Side-chain changes in a minibinder against neocarzinostatin

The starting design is a 92-residue minibinder with three helices, and its target is neocarzinostatin from Kibdelosporangium sp. MJ126-NF4. All structures and outcomes described here are model predictions, untested by experiment.

Target: MLSGSMKTILVAAATFGLLVTANSAASADAPTLTVTPSTDLVDGQSVAAAVSGFKAGATVFVSECAVVAPNTIACDAPNAVQLTTDASGNGSTSVTAHKSFTGYLGDGTPHGPVDCATVTGGCLIAAGDSDHVDGALAPITFQ

Starting design: SFAEILKVVRERIAELQKKLIEKIKEKHEKVKGEDDAKEKVLAVAREGLKELLKEVEKIFEEYGIPPETQRFLTLLIQIFILFQVQEILANN

The two are predicted to dock like this:
């Protein structure tokens, strides 16, 4: 049996990673996001963001973001892109990943500078449906 | 099942999100063209998002939503509102 402290550490790390990259390959209702490449990125690199499991014909926004406090996310909203999903709820677009950016909070106001090298948990790509709370988060890492 | 619970919770959140977005749109229509229009719209968004997240916390408690799922949905709500506010302010 695992010790309580080892079990706690594994659950915490796996829980965040699972929620951000949670796969639901068996469920057509669970949105997913795959970012390619997602590691060893250079500043200003274009990455492919592929979504699935969204509603058909959905407008999906895609942006680089970071979690700047336990329940607060800040995104590079001026550089966000959008896609429209096909009849199967799938789509793909390119988004630019930066090592640093000005992050914006949910109310539309600036958080300020985000540095992916120092923010806890690093940066991520987010995909969100424009009409529903459907979305997915995918971690990215830089050189 | 948890999937059915989550669907109901998402639908209730979507209703709250729509109400907030309509309030922000109404404010934008009233103040567009004023020197401080953007500031006034963002003030409504800031107060409205705080209220929305408080109501969502009550929904999470009502349905017994696990902490990691609460955090995930809370982040998605913020992303949704941010992009809607950005779209509203860009459409003159």
């Amino acid at each position: 049996m695992l010790s309580g402290s080892m079990k706690t550490i594994l659950v915490a790390a796996a829980t965040f990673g699972l929620l951000v990259t949670a796969n639901s390959a068996a469920s057509a209702d669970a949105p997913t996001l795959t970012v390619t490449p997602s590691t060893d990125l250079v500043d200003g690199q274009s990455v492919a963001a592929a979504v699935s499991g969204f509603k058909a014909g959905a407008t999906v926004f895609v942006s680089e973001c970071a979690v700047v406090a336990p329940n607060t996310i800040a995104c590079d909203a001026p550089n966000a892109v959008q896609l429209t999903t096909d009849a199967s709820g799938n789509g793909s677009t390119s988004v630019t990943a930066h090592k640093s950016f000005t992050g914006y909070l949910g109310d539309g106001t600036p958080h300020g500078p985000v540095d992916c090298a120092t923010v806890t948990g690093g940066c991520l790509i987010a995909a969100g449906d424009s009409d529903h709370v459907d979305g997915a988060l995918a971690p990215i890492t830089f050189q | 099942s948890f999937a059915e619970i989550l669907k109901v919770v998402r639908e209730r959140i979507a209703e709250l999100q729509k109400k907030l977005i309509e309030k922000i749109k109404e404010k934008h229509e009233k103040v567009k063209g004023e020197d401080d229009a953007k500031e006034k719209v963002l003030a409504v968004a800031r107060e409205g998002l705080k209220e929305l997240l408080k109501e969502v916390e009550k929904i999470f408690e009502e349905y017994g939503i696990p902490p990691e799922t609460q955090r995930f949905l809370t982040l998605l709500i913020q992303i949704f509102i941010l992009f809607q506010v950005q779209e509203i302010l860009a459409n003159n």

Helix 3 of the binder lies across the target's strands and neighbouring loops, presenting Leu75, Leu76, Gln78, Ile79, Phe80, Leu82 and Phe83. On one flank, helix 1 meets target Val133 and Asp134. On the other, helix 2 covers the target loop from Gly106 to Thr109. Every change is made in the binder, and each variant is compared with the reference, the best design so far.

1. E68Q is expected to give a weaker binder. Binder Glu68, in helix 3, has no persistent contact, whereas the neutral Gln68 rests against target Leu19. Meanwhile binder Arg10 loses its packing against target Val133, which may offset the local gain. The starting design remains the reference.

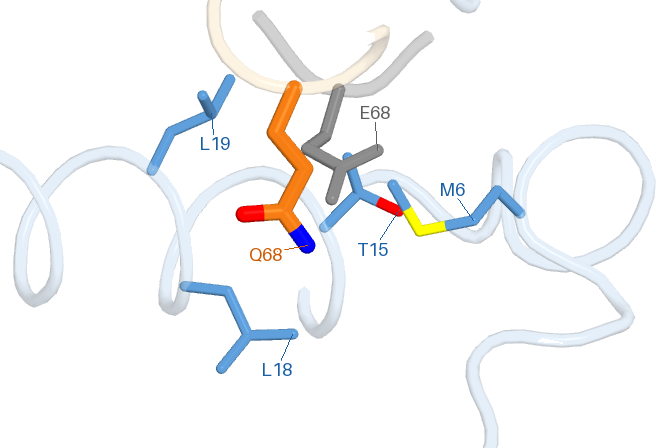
E68Q near target Leu18 and Leu19, with the old side chain gray, the new one orange and target residues blue. Here and below, any dashes link polar atoms that lie close in one sampled model; the text goes by what most predictions agree on, which may be fewer bonds.

2. R46M is predicted to diminish binding greatly. Binder Arg46, in helix 2, lies against target Asp107. With methionine the binder shifts position, and residue 46 only grazes target Leu19. A positive side chain probably suits the acidic loop better than a neutral, hydrophobic one. The change is dropped.

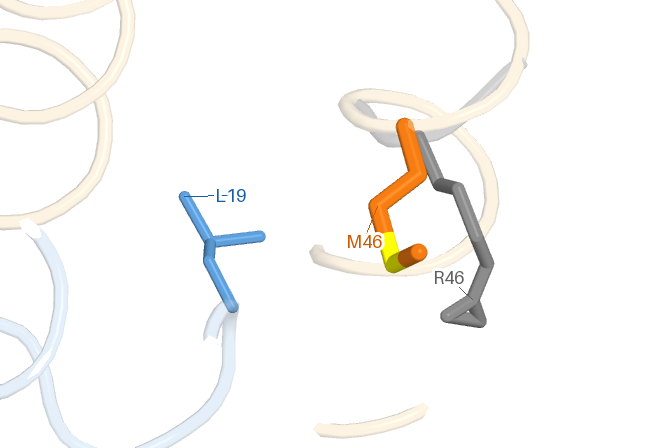
R46M near target Leu19, with the earlier binder superimposed on the new pose.

3. R71E yields a better predicted binder. Binder Arg71, in helix 3, brushes target Pro70 and Asn71, and the glutamate brushes only Asn71. Such light contacts do not explain why reversing the charge helps. This variant becomes the reference.

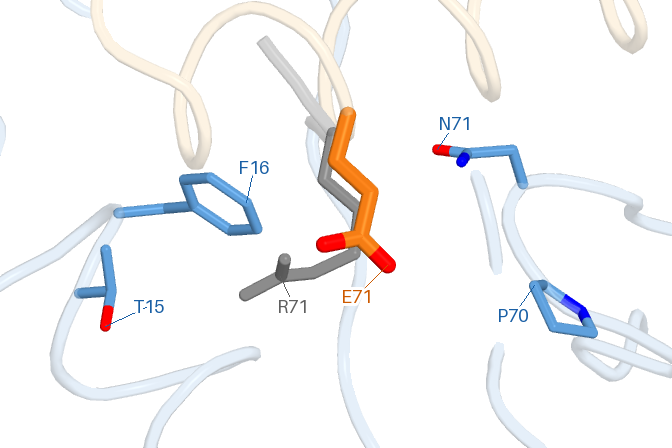
R71E near target Phe16, Pro70 and Asn71.

4. R46K is predicted to be harmless, with no clear gain. In the current reference, binder Arg46 forms a salt bridge with target Asp107; lysine keeps the packing but not the bridge. Elsewhere, binder Phe80 gains contact with target Asp131, and binder Gln84 bonds to the backbone of target Ser130. Taken with the methionine result, this suggests that positive charge matters more than the particular bridge. The reference is unchanged.

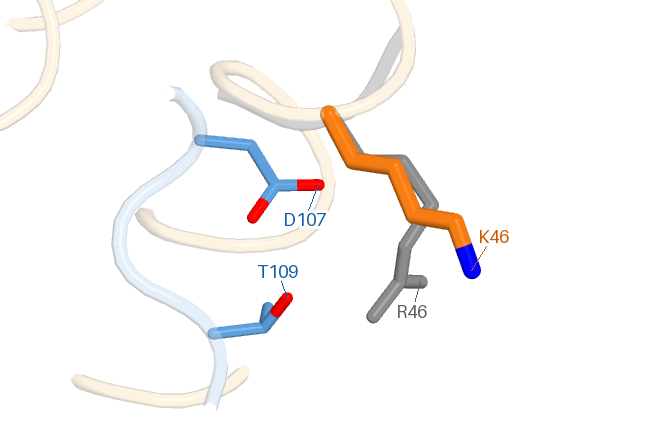
R46K beside target Asp107 and Thr109.

5. Q17K/R46K/E55K/I81M is predicted to boost binding. Binder Gln17, in helix 1, hydrogen-bonds to the backbone of target Ser130. Lys17 retains that bond, adds one to the serine side chain and packs against it. Binder Lys46 again touches target Asp107 without a salt bridge, while binder Ala45 loses contact with that aspartate. Binder position 55 has no lasting contact before or after, and Met81, like Ile81, skims target Gly106. Lys17 is a plausible contributor, but no variant isolates it. All four changes enter the reference.

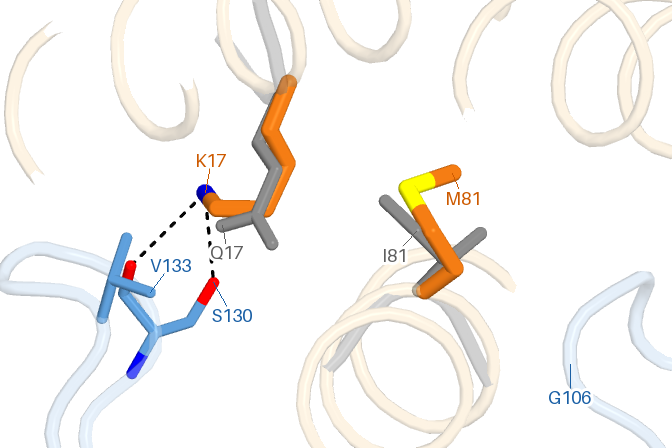
Q17K and I81M with target Gly106, Ser130 and Val133.

6. Q78I is expected to be a much weaker binder. The amide of binder Gln78, in helix 3, hydrogen-bonds to the backbone of target Asn71 and Ile73. Isoleucine cannot make such bonds, and the variant has no reliable placement on the target. The glutamine probably fixes the helix against this strand, and it is retained.

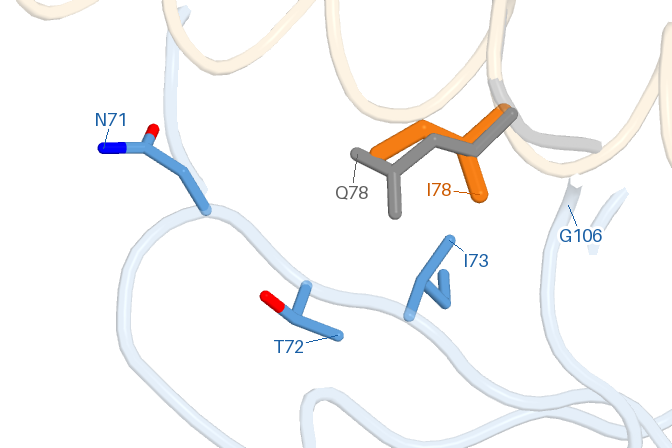
Q78I near target Asn71, Thr72 and Ile73, superimposed on the reference pose.

7. I79V leaves predicted binding about the same. Binder Ile79 packs against target Ile73, and valine keeps that contact while also meeting target Ala126. A slightly smaller branched side chain seems to serve this hydrophobic patch equally well. The reference keeps isoleucine.

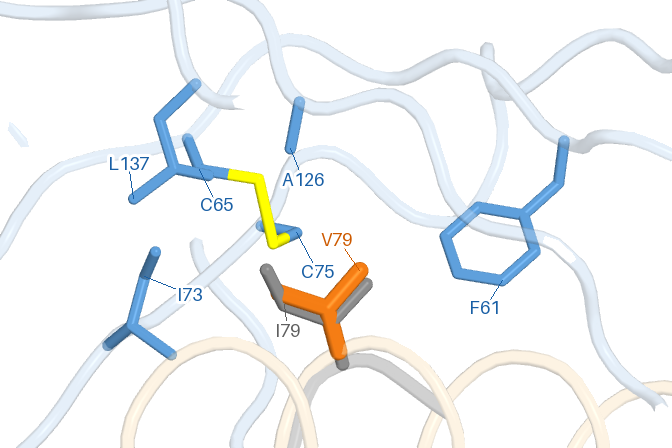
I79V among target Ile73, Cys75, Ala126 and Leu137.

8. L76E is predicted to destabilize the complex severely. Binder Leu76 rests on target Gly135, and glutamate adds a hydrogen bond to that glycine's backbone. Binder Ile79 gains contact with target Ala126, but helix 1 trades partners. Its Arg10 loses the salt bridge to target Asp134, Ile13 leaves target Val133, and Lys17 exchanges the backbone of target Ser130 for that of His132. A new bond from binder Arg10 to the target Val133 backbone evidently does not compensate. Placing an acid near target Asp134 may be the cause, and leucine stays.

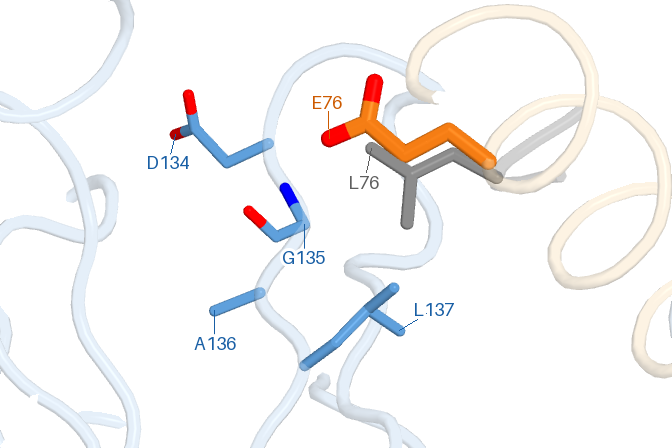
L76E beside target Asp134, Gly135 and Leu137.

9. E68I/E71Q/L73F/F83M makes a far poorer predicted binder. In the reference, binder Glu68 and Glu71 lie against target Leu19 and Phe16, respectively, and binder Leu73 grazes target Val133. Binder Phe83 sits among target Phe61, Ser63, Ala77 and Ala80. The variant cannot be positioned with confidence. Losing the aromatic ring at 83 may matter, but the effects cannot be separated, and none of the changes is kept.

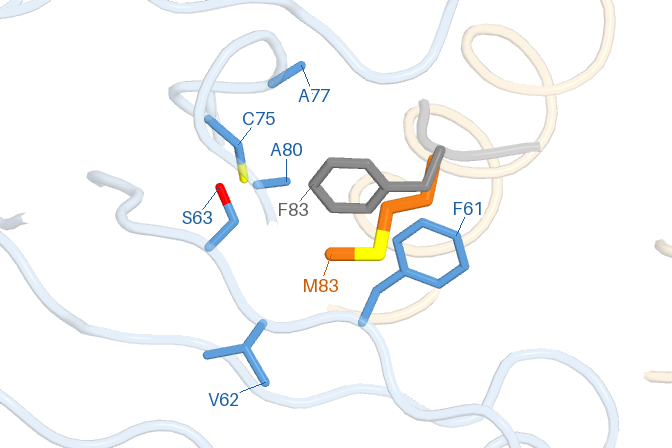
F83M near target Phe61, Ser63, Ala77 and Ala80, superimposed on the reference pose.

10. I79W is predicted to be very harmful. Where binder Ile79 touches target Ile73, tryptophan instead reaches target Phe61, Val62, Cys75, Ala126 and Gly128. Binder Lys17 also loses its bond to the side chain of target Ser130. Since valine is tolerated, the likely problem is bulk: a large ring can touch more residues yet fit poorly. The reference stands.

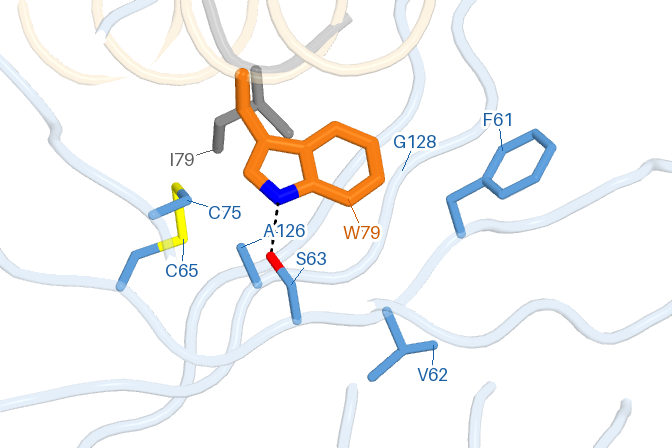
I79W among target Phe61, Val62, Cys75, Ala126 and Gly128.

11. A14L/K46Y/L76H/Q86M is expected to weaken binding sharply. Beforehand, binder Ala14 lightly touches target Asp131 and Val133, while binder Lys46, Leu76 and Gln86 meet target Asp107, Gly135 and Ala77, respectively. No dependable binding geometry emerges afterward. Removing the charge at 46 and making 76 polar both echo earlier losses, though neither can be singled out. The set is discarded.

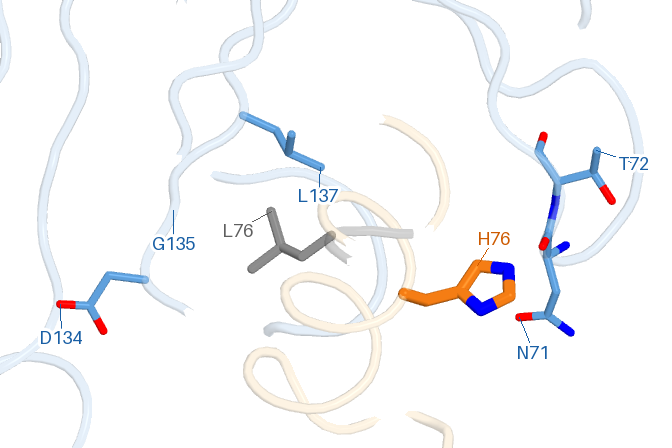
L76H near target Asp134, Gly135 and Leu137, superimposed on the reference pose.

12. F2Y/F72Y/F80Y/L82F is predicted to destabilize the complex markedly. Binder position 2 gains a contact with target Ala25, and position 72 moves from target Leu18 and Leu137 to Leu19 and Ala22. Binder Phe80 covers target Gly128 to Ser130 and Val133, whereas Tyr80 meets His132 instead. Binder Phe82 keeps the backbone bond to target Gly106 but loses leucine's packing against that glycine and Leu105. Helix 1 also rearranges, with Ala14 and Lys17 replacing Arg10 and Ile13 against target Val133. The added hydroxyls and bulk may jointly spoil the fit. Nothing is carried forward.

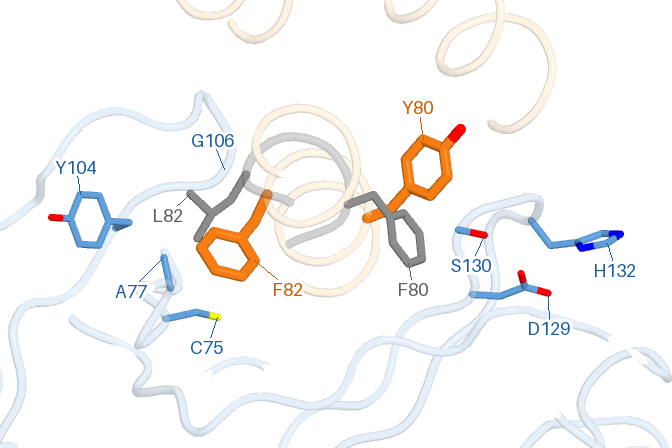
L82F and F80Y with target Cys75, Tyr104, Gly106, Ser130 and His132.

13. M81L gives a poorer predicted binder. Leucine presses on target Gly106, which binder Met81 only skims, and binder Ala45 regains target Asp107. However, binder Arg10 exchanges its salt bridge with target Asp134 for a backbone bond to target Val133, as it does with L76E. That exchange may outweigh the closer packing, and methionine remains.

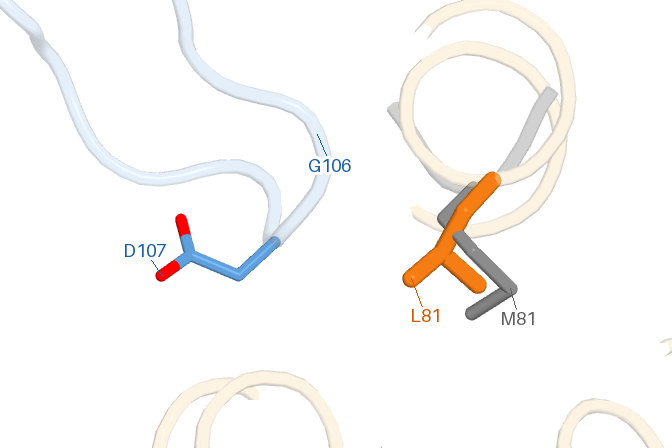
M81L beside target Gly106 and Asp107.

14. Q86R has little effect on predicted binding. Near the end of helix 3, the longer arginine keeps glutamine's contact with target Ala77 and extends to target Pro78. Binder Ile79 gains target Cys75, while binder Lys17 loses its bond to the target Ser130 backbone. These differences appear to balance, and the change is not adopted.

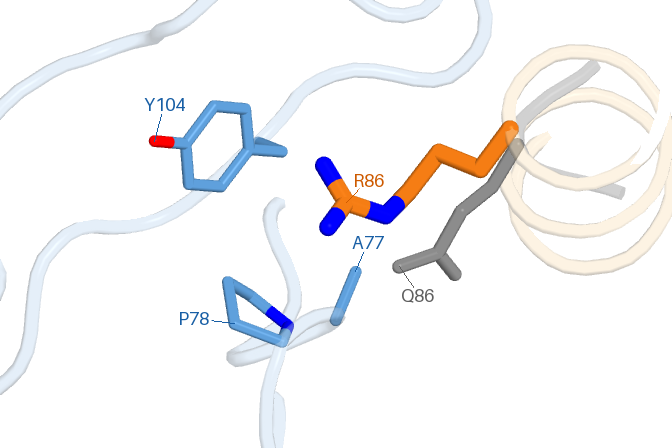
Q86R near target Ala77, Pro78 and Tyr104.

15. E68L/L76E/Q84R/V85F is predicted to diminish binding heavily. In the reference, binder Glu68 and Leu76 touch target Leu19 and Gly135, respectively. Binder Gln84 hydrogen-bonds to target Ser130, and binder Val85 brushes target Asp107 and Gly108. The variant's position on the target is uncertain. L76E is very damaging alone and could suffice to explain this, so little is learned about the other changes. All are set aside.

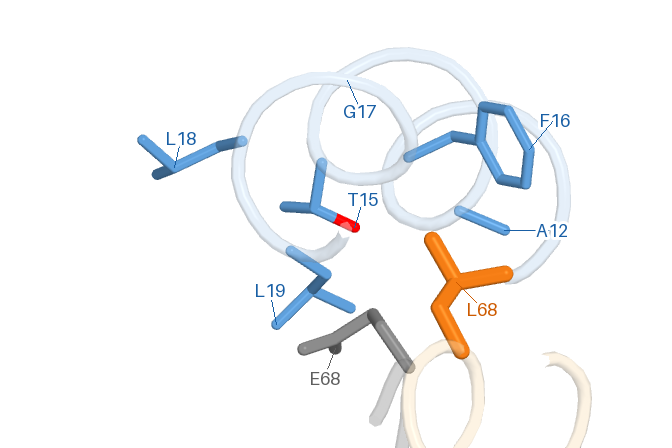
E68L near target Phe16, Leu18 and Leu19.

16. A14S is predicted to be harmless, though no improvement. Like alanine, serine at this helix 1 position makes only glancing contact with target Asp131 and Val133. Binder Ala45 regains target Asp107. There appears to be room for a small hydroxyl but no partner for it, and the reference keeps alanine.

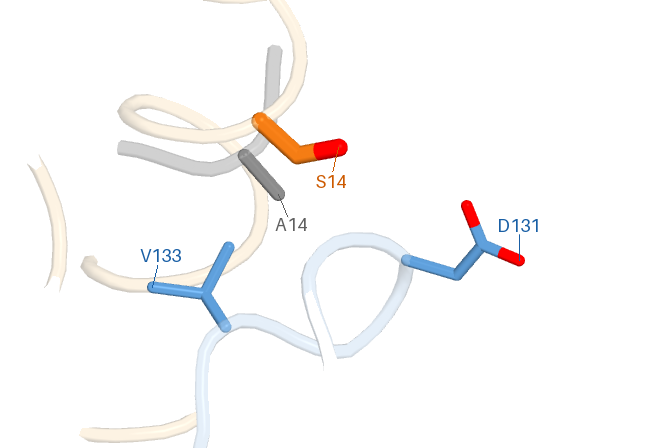
A14S beside target Asp131 and Val133.

17. T69H is expected to bind about as well as the reference. Neither threonine nor histidine at this helix 3 position holds a contact with the target, which probably explains the tolerance. Binder Ala45 again picks up target Asp107. The change is not retained.

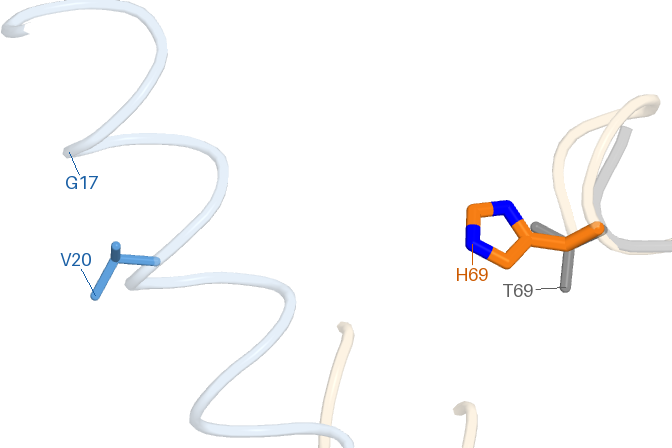
T69H near target Gly17 and Val20.

The best design overall is variant 5, which carries Q17K/R46K/E55K/R71E/I81M relative to the start. It is expected to be a much stronger binder than the starting design, and its interface is modelled with confidence.

Final design: SFAEILKVVRERIAELKKKLIEKIKEKHEKVKGEDDAKEKVLAVAKEGLKELLKKVEKIFEEYGIPPETQEFLTLLIQIFMLFQVQEILANN

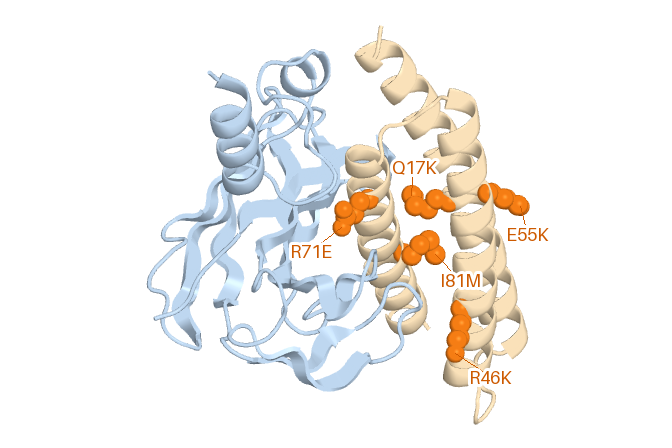
The final complex, with the target pale blue, the binder pale orange and side chains that differ from the start shown as orange spheres.

For this target, the predictions favor a largely hydrophobic helix 3 held in place by specific polar contacts. Binder position 78 calls for glutamine to bond to the backbone of target Asn71 and Ile73. Position 79 suits isoleucine or valine, and position 76 suits leucine against target Gly135. Binder Phe72, Leu75, Phe80, Leu82 and Phe83 supply much of the remaining packing, although none was changed alone.

On the flanks, the predictions favor arginine or lysine at binder position 46 beside target Asp107, and an intact salt bridge from binder Arg10 to target Asp134. Binder Lys17 against target Ser130 belongs to a helpful combination. Glutamate is preferred to arginine at binder position 71 and to glutamine at 68, while positions 14, 69 and 86 accept the single changes tried there.

The predictions argue against methionine at binder position 46, an acid at 76, a nonpolar residue at 78, a bulky ring at 79 and leucine at 81. Several of these add a local contact while disturbing others, so a new contact is best judged by what happens across the whole interface.